Mutating an antibody Fv against a RelE/ParE family toxin

The antibody covered a surface made of two helices, neighboring strands and a loop near the C terminus, where acidic side chains lay among hydrophobic patches. That surface belonged to a RelE/ParE family toxin from a type II toxin-antitoxin system of Myxococcota.

Target sequence: MTTVVVVADAEEQLTEIVHWWFEHRREAPMLVLEEFERCVTLLEHTPDVGTSFRRARIPGVRRVLLGRTKHFVYYVHDAAHDVVYVIAVWGAPLGGDPLLRTPR

Starting design: VH: EVQLVESGGGVVQPGGSLRLSCAASGFTISEHYVHWVRQAPGKGLEWVSVIDRDESYTYYADSVKGRFSISRDDSKNSLYLQMNSLRTEDTALYYCAKDDSPTTIEEYRPGDYKFVWGQGTTVTVSS VL: QSVLTQPPSASGTPGQRVTISCSGSSSNSRIGNINWYQQLPGTAPKLLIYSNKIRPSGVPDRFSGSKSGTSASLAISGLQSEDEADYYCAAERILKGMVFGGGTKLTVL

Predicted starting complex, target first:
Amino acid sequence: MTTVVVVADAEEQLTEIVHWWFEHRREAPMLVLEEFERCVTLLEHTPDVGTSFRRARIPGVRRVLLGRTKHFVYYVHDAAHDVVYVIAVWGAPLGGDPLLRTPR
Amino acid sequence: EVQLVESGGGVVQPGGSLRLSCAASGFTISEHYVHWVRQAPGKGLEWVSVIDRDESYTYYADSVKGRFSISRDDSKNSLYLQMNSLRTEDTALYYCAKDDSPTTIEEYRPGDYKFVWGQGTTVTVSS
Amino acid sequence: QSVLTQPPSASGTPGQRVTISCSGSSSNSRIGNINWYQQLPGTAPKLLIYSNKIRPSGVPDRFSGSKSGTSASLAISGLQSEDEADYYCAAERILKGMVFGGGTKLTVL
Repeated sequence: MTTVVVVADAEEQLTEIVHWWFEHRREAPMLVLEEFERCVTLLEHTPDVGTSFRRARIPGVRRVLLGRTKHFVYYVHDAAHDVVYVIAVWGAPLGGDPLLRTPR
Repeated sequence: EVQLVESGGGVVQPGGSLRLSCAASGFTISEHYVHWVRQAPGKGLEWVSVIDRDESYTYYADSVKGRFSISRDDSKNSLYLQMNSLRTEDTALYYCAKDDSPTTIEEYRPGDYKFVWGQGTTVTVSS
Repeated sequence: QSVLTQPPSASGTPGQRVTISCSGSSSNSRIGNINWYQQLPGTAPKLLIYSNKIRPSGVPDRFSGSKSGTSASLAISGLQSEDEADYYCAAERILKGMVFGGGTKLTVL
């Protein structure tokens, strides 16, 4: 199985989303975390399943939609090392595209 | 070279307080996760706490929630652990540990990741 | 909370291959990526394996890691006397916490 690594910027984005869900979606407070975990499992087995996202500065970016919570998981597959890097988690309700850049 | 140096350990009675410090050098502390991890004498490792890089949230093991408080001073490149209402079971060697999880894929190389530990500072809670 | 279970001890003779297991307590939850740490007596732990299977620079290639389902394994081939140490697995949690296994004392006979 491919190893999935969540980079620090993506983990922080996910953290904000998960806390927001706990506060504002009390009827399904775990839903976004559950969808993310299912997405990680999907990427472990099928790393190229996501659709190409060409507006990124980084080549080879793909994304998967979390269908219930309407967030995208942005990632790159390093096939040579059998690793997927999750580089952003960004919701469609937030509008626009995430800034996919080198953190400071 | 990356280094972490813990200090502030000592002997304290149950119910007392102690503040641990972790001084970082060779890297900018606010750009990484730095954890507190402890090890009671003759026992295994136990994760204690971490703070987000932007300080938005703090995280604690259940065993210390409500008693311990993690904080960071970026001007001193240092991490702190305020320990209140200390108990005998808090007796341990306290480490800080730098988590080198990749910040971007451009900084990540297989084999370049490190998880760097300090030497630890001893806390003894006894009558 | 997930608990990571390790055997309390393992042993081998020089030159042998030894494996140390690490198992999650919940069959309904995935465990996160697994790191392995070596702790020699009287010293701070040292990272041996991260992200389940990746060896940091400076760690001998006789150390290897794997993960399958809810369990992970550290393998030490060509066992040497200096490998006598405590070994811990640890899982990273999505919300930044960590969970350590109870540790395995490896004895080299």

All structures and binding outcomes here were computed, and none came from an assay. Binder residues carry H: for the heavy chain or L: for the light chain, target residues have no prefix, and numbering runs sequentially along each chain. Each step mutated the template, the best design so far, which was replaced only when predicted binding improved.

Step 1. H:T103->V changed a residue that grazed V7, A8, D9 and P103, and L:L95->N replaced a leucine resting against V18. The pair was predicted to be a large loss for binding. The valine stayed peripheral, the asparagine held no contact, and L:I94 left E37. Losing a hydrophobic partner for V18 was a plausible cause.

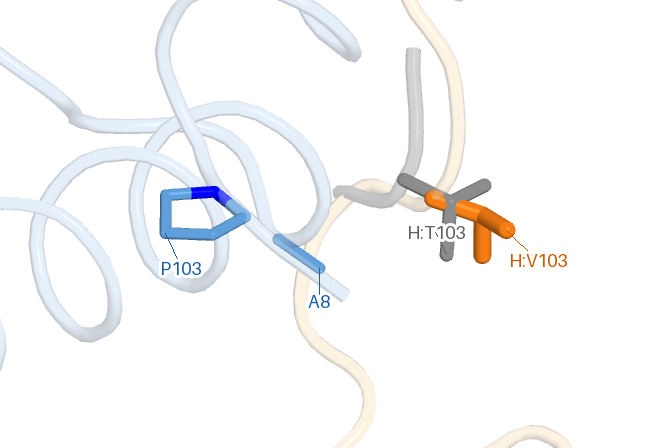
H:T103->V near A8 and P103, with the old side chain gray, the new one orange and target residues blue. Here and below, any dashes link polar atoms that lie close in one sampled model; the text follows the consensus of the predictions, so the two can differ.

Step 2. H:Y57->I replaced a ring lying across T15, E16 and H19, and L:K96->I removed a lysine that touched E11 and hydrogen-bonded to T15. Had the binder taken on both, the expected result would have been weaker binding. H:I57 reached only T15 and L:I96 engaged nothing, suggesting that isoleucine lacked the reach or polarity these sites used.

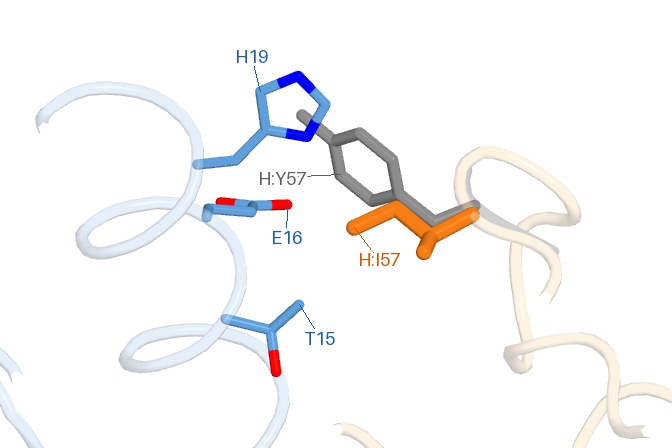
H:Y57->I beside T15, E16 and H19.

Step 3. L:R30->H and L:K53->T altered the salt-bridge partners of E44 and D82, respectively. Predicted binding suffered badly. Histidine managed a hydrogen bond to E44, threonine disengaged, and the binder shifted, with L:I94 losing L33, F36 and E37. The two charge pairs may have held the light chain in place.

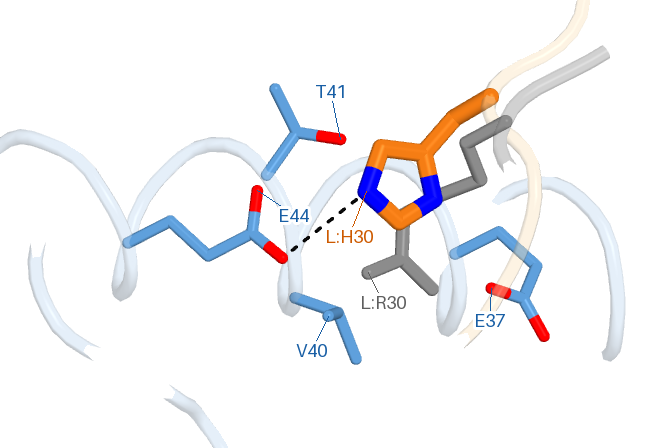
L:R30->H with E37, V40, T41 and E44.

Step 4. H:D54->Y removed a negative charge near E16, while H:Y57->D put one in place of the ring covering T15, E16 and H19. The modeled complex suggested looser binding than the template's. Neither new residue kept a stable contact. Aspartate probably made a poor substitute for a broad ring beside a glutamate.

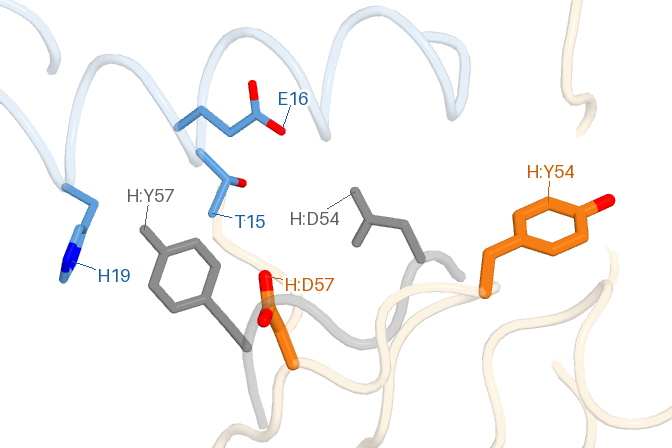
H:Y57->D and H:D54->Y near T15, E16 and H19.

Step 5. L:K53->Q neutralized the partner of D82, and L:I94->M changed a side chain nestled among L14, L33, F36 and E37. This amounted to a loss for predicted binding. Glutamine only brushed D82 and methionine kept just F36 and E37, although L:N52 gained a hydrogen bond to T3. Either the missing salt bridge or the reduced packing could have been responsible.

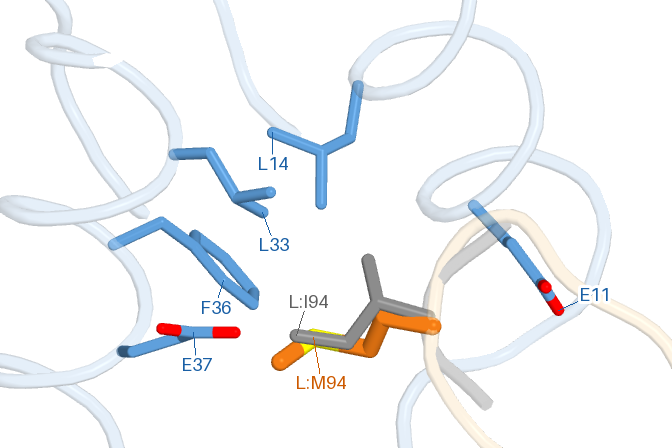
L:I94->M among E11, L14, L33, F36 and E37.

Step 6. L:S51->T and L:R93->P changed two peripheral residues, the first skimming T3 and V5, the second E11. Adopting them would have weakened binding, by the prediction. Threonine settled against T3, proline made no lasting contact, and L:L95 gained L33. These contacts did not explain the result.

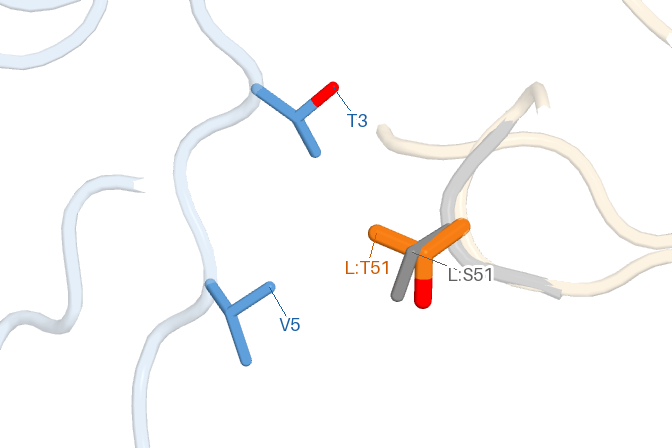
L:S51->T beside T3 and V5.

Step 7. H:Y33->V replaced a hydrogen-bond partner of E12, and H:R53->I replaced an arginine salt-bridged to D9 and E12. Computed binding fell sharply. Neither new side chain engaged the target, and a new hydrogen bond from H:Y59 to H19 did not compensate. The acidic pair had probably lost polar partners that short hydrocarbons could not replace.

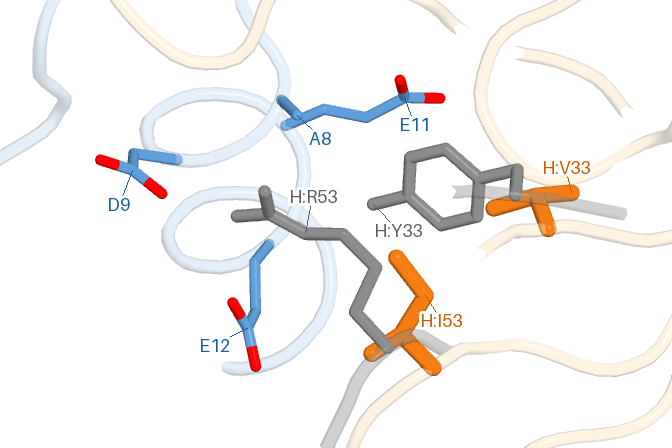
H:R53->I and H:Y33->V near A8, D9, E11 and E12.

Step 8. H:Y108->V shrank a residue lying against Y85, and L:L95->G deleted the side chain touching V18. The model indicated that together they loosened binding. Valine still met Y85, but glycine lost the target and L:I94 left E37. Less buried hydrophobic surface was the likely cost.

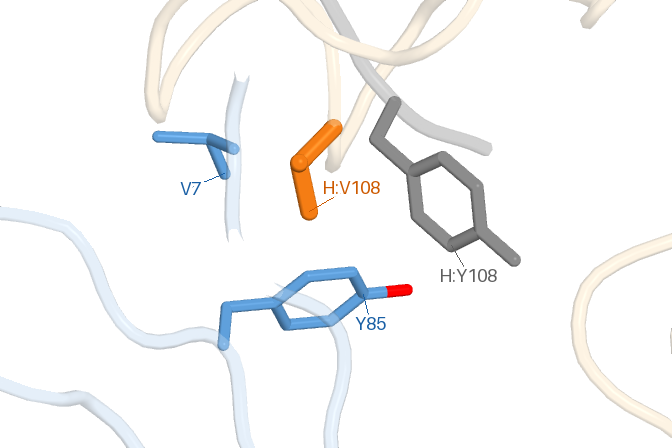
H:Y108->V with V7 and Y85.

Step 9. H:R53->Y and L:R30->K changed two arginines, the first paired with D9 and E12, the second with E44. The prediction was a severe loss for binding. The binder could not be placed reliably, so no new contacts could be read. Disrupted salt bridges were a possible cause, though lysine preserved one charge.

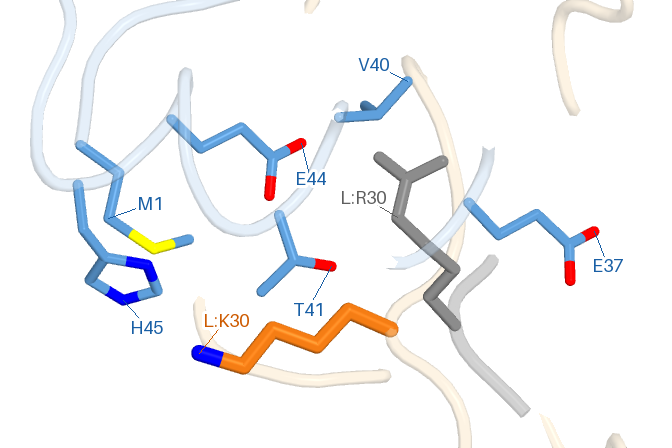
L:R30->K laid onto the template's pose, near E37, V40, T41 and E44.

Step 10. H:R53->W put a bulky ring where arginine had met D9 and E12, and H:S56->N changed a serine at the fringe of E16. With both, the binder would be expected to bind far more weakly. Again no trustworthy arrangement emerged. Uncharged residues at H:53 seemed ill suited to this acidic site, although none had been tried alone.

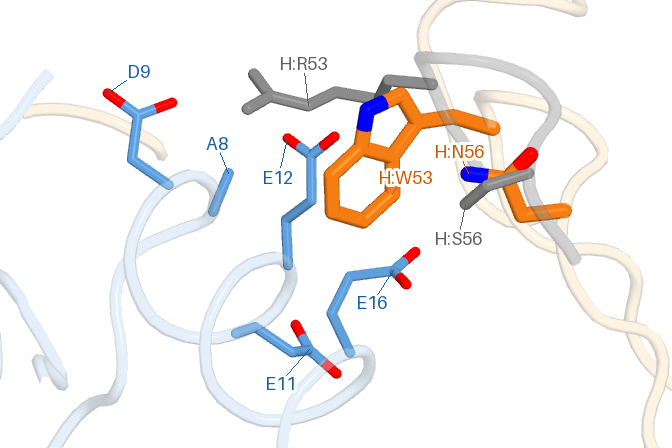
H:R53->W and H:S56->N with D9, E12 and E16.

Step 11. H:D54->Y again removed the charge near E16, now with H:Y108->F, which took the hydroxyl off the ring against Y85. Predicted binding was essentially unaffected. H:Y54 leaned on E12 and phenylalanine retained Y85, while light-chain contacts changed in both directions. This pointed to H:Y57->D as the likelier source of the loss in step 4.

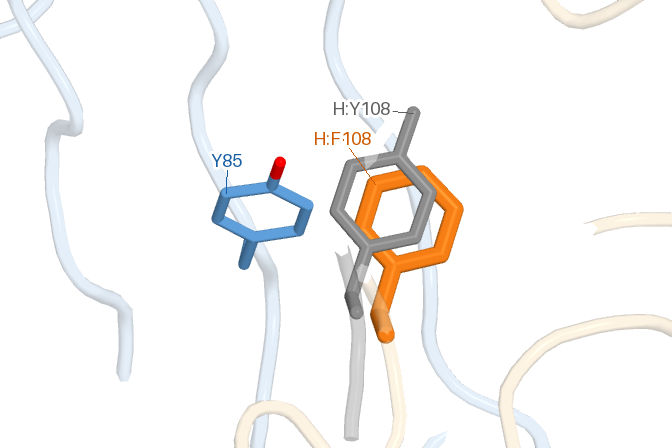
H:Y108->F beside Y85.

Step 12. H:D52->L and H:D54->T replaced two aspartates, one grazing T15 and the other close to E16. The modeled complex suggested tighter binding, and this design became the template. Leucine pressed against E12, and H:T54 and H:R53 formed new hydrogen bonds with it. H:Y33 traded its bond to E12 for packing against E11, L:N52 bonded to T3, and L:I94 lost L14 and L33. Since removing the H:54 charge had brought no gain in step 11, the benefit probably involved the fit around E12 or the removal of the second charge.

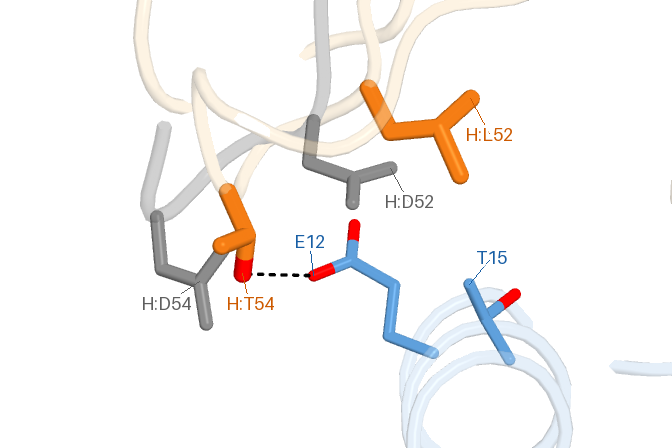
H:D54->T and H:D52->L near E12 and T15.

Step 13. L:N52->H changed the hydrogen-bond partner of T3, and L:L95->V shortened a leucine that now touched L14, T15, V18 and L33. The pair was a large predicted loss. Histidine only skimmed T3, valine kept just V18, and H:T54 lost its bonds to E12. Hydrophobicity without leucine's length appeared insufficient, though the histidine may have contributed.

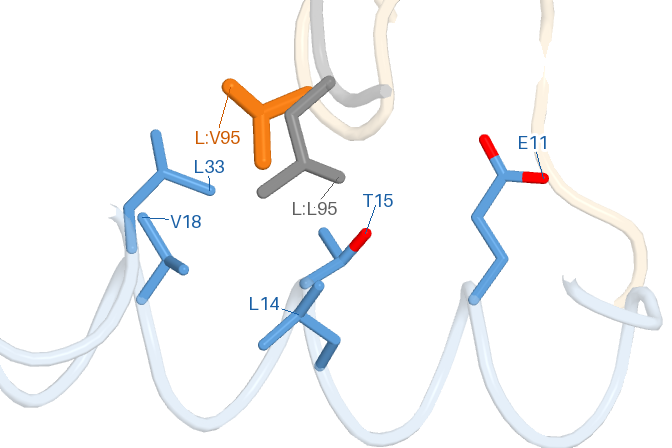
L:L95->V among E11, L14, T15, V18 and L33.

Step 14. H:Y33->W enlarged a ring resting on A8 and E11, and L:I54->F changed a residue that scarcely reached V83. Taking on both improved predicted binding, and they joined the template. Tryptophan kept that packing and hydrogen-bonded to E12, while phenylalanine covered H81 and V83. H:E106 also met P103, and H:R53 packed against D9 while nearing the like-charged R101. Either larger ring may have helped by covering more surface.

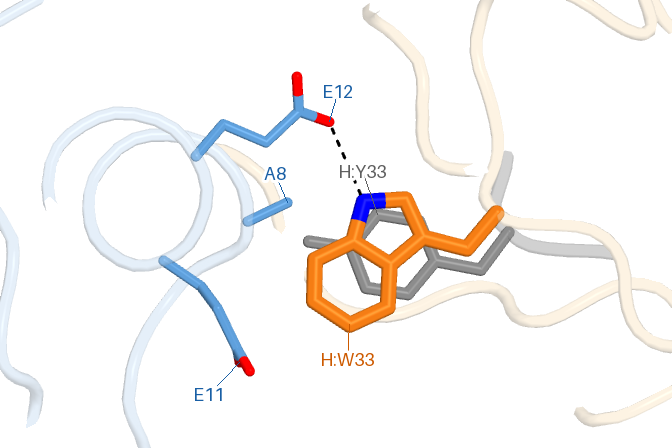
H:Y33->W with A8, E11 and E12.

Step 15. H:E31->D shortened a residue with no persistent target contact, and H:Y59->H replaced a tyrosine now hydrogen-bonded to T15. Computed binding stayed about the same. Neither new residue held the target, which suggested that the bond to T15 contributed little.

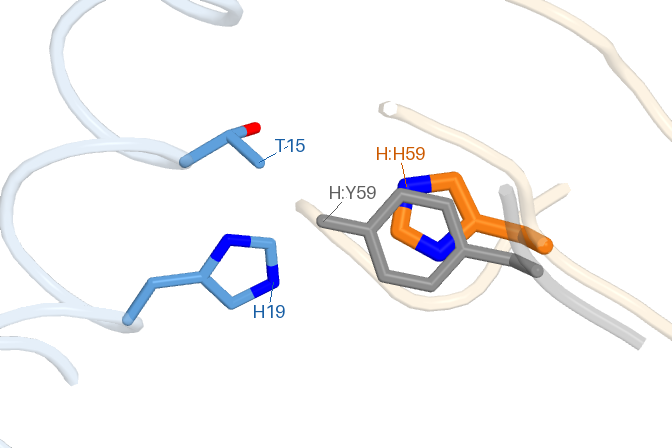
H:Y59->H near T15 and H19.

Step 16. H:S101->Q and L:K96->R changed residues in glancing contact with A8 and E37, respectively. The model showed no real change in binding from the template. Glutamine lay against A8 and arginine brushed M30, but H:Y108 lost V5 and its backbone hydrogen bond with Y85. Gains and losses may have canceled.

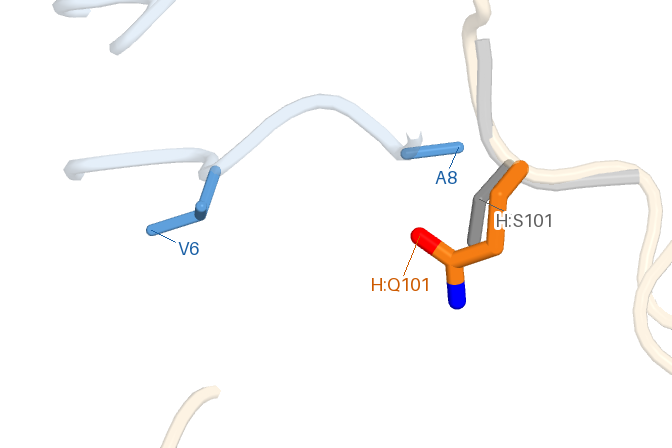
H:S101->Q beside V6 and A8.

Step 17. H:R53->E reversed the charge facing D9 and E12, and L:L95->T replaced the leucine seated among E11, L14, T15, V18 and L33. This was a loss for predicted binding. Glutamate kept a backbone hydrogen bond with E12 but set like charges together and made no salt bridge, while threonine merely grazed L33. Both changes plausibly contributed.

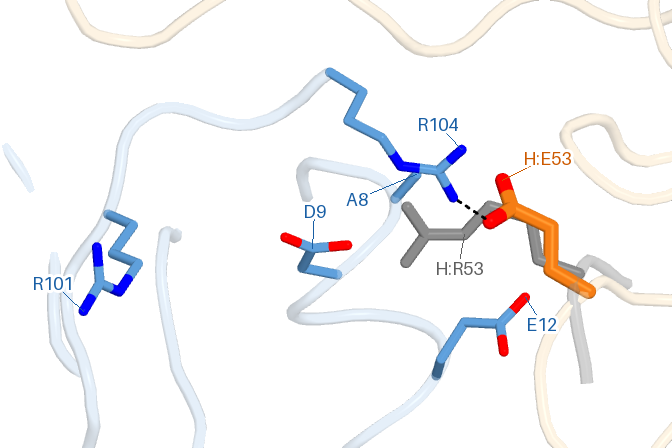
H:R53->E with A8, D9, E12 and R101.

Step 18. H:R53->K exchanged the basic partner of D9 and E12, and H:P102->W changed a residue whose backbone bonded to that of A8. Adopting them would have left predicted binding about the same, so the template stood. Lysine kept the D9 salt bridge and still touched E12. Tryptophan preserved the backbone bond and reached Y85, while H:Y108 lost V5 and its bond with Y85. Positive charge at H:53 seemed to matter more than arginine itself.

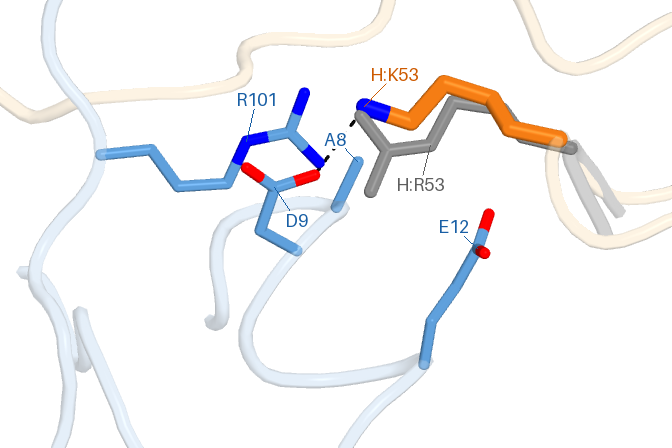
H:R53->K near A8, D9, E12 and R101.

The best design overall came from step 14. It carried H:Y33->W, H:D52->L, H:D54->T and L:I54->F, and was predicted to bind better than the start, with a confidently modeled interface.

Final design: VH: EVQLVESGGGVVQPGGSLRLSCAASGFTISEHWVHWVRQAPGKGLEWVSVILRTESYTYYADSVKGRFSISRDDSKNSLYLQMNSLRTEDTALYYCAKDDSPTTIEEYRPGDYKFVWGQGTTVTVSS VL: QSVLTQPPSASGTPGQRVTISCSGSSSNSRIGNINWYQQLPGTAPKLLIYSNKFRPSGVPDRFSGSKSGTSASLAISGLQSEDEADYYCAAERILKGMVFGGGTKLTVL

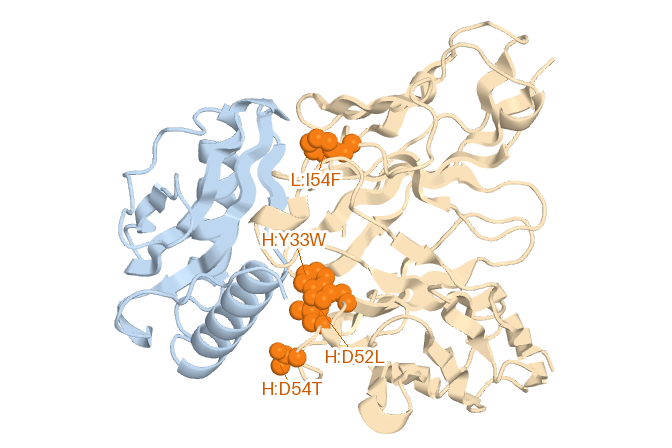
The whole final complex, with the target pale blue, the binder pale orange and side chains that differ from the start as orange spheres.

The predictions favored a binder that surrounded the acidic D9 and E12 with a positive side chain at H:53, tryptophan at H:33, and uncharged leucine and threonine at H:52 and H:54. Farther along that helix, they favored a broad ring at H:57 over T15, E16 and H19, and leucine at L:95 reaching L14, V18 and L33. Elsewhere the preferred design kept basic L:R30 and L:K53 opposite E44 and D82, hydrophobic L:I94 against F36, and aromatic rings at H:108 against Y85 and at L:54 over H81 and V83. H:I105 lay against I58, V76 and Y85 but was never varied.

The changes to avoid, by the same predictions, were neutral or acidic residues at H:53, smaller or polar residues at L:95, loss of the ring at H:57, and removal of the light chain's salt bridges. Because mutations always came in pairs, each preference at a single position remained an inference.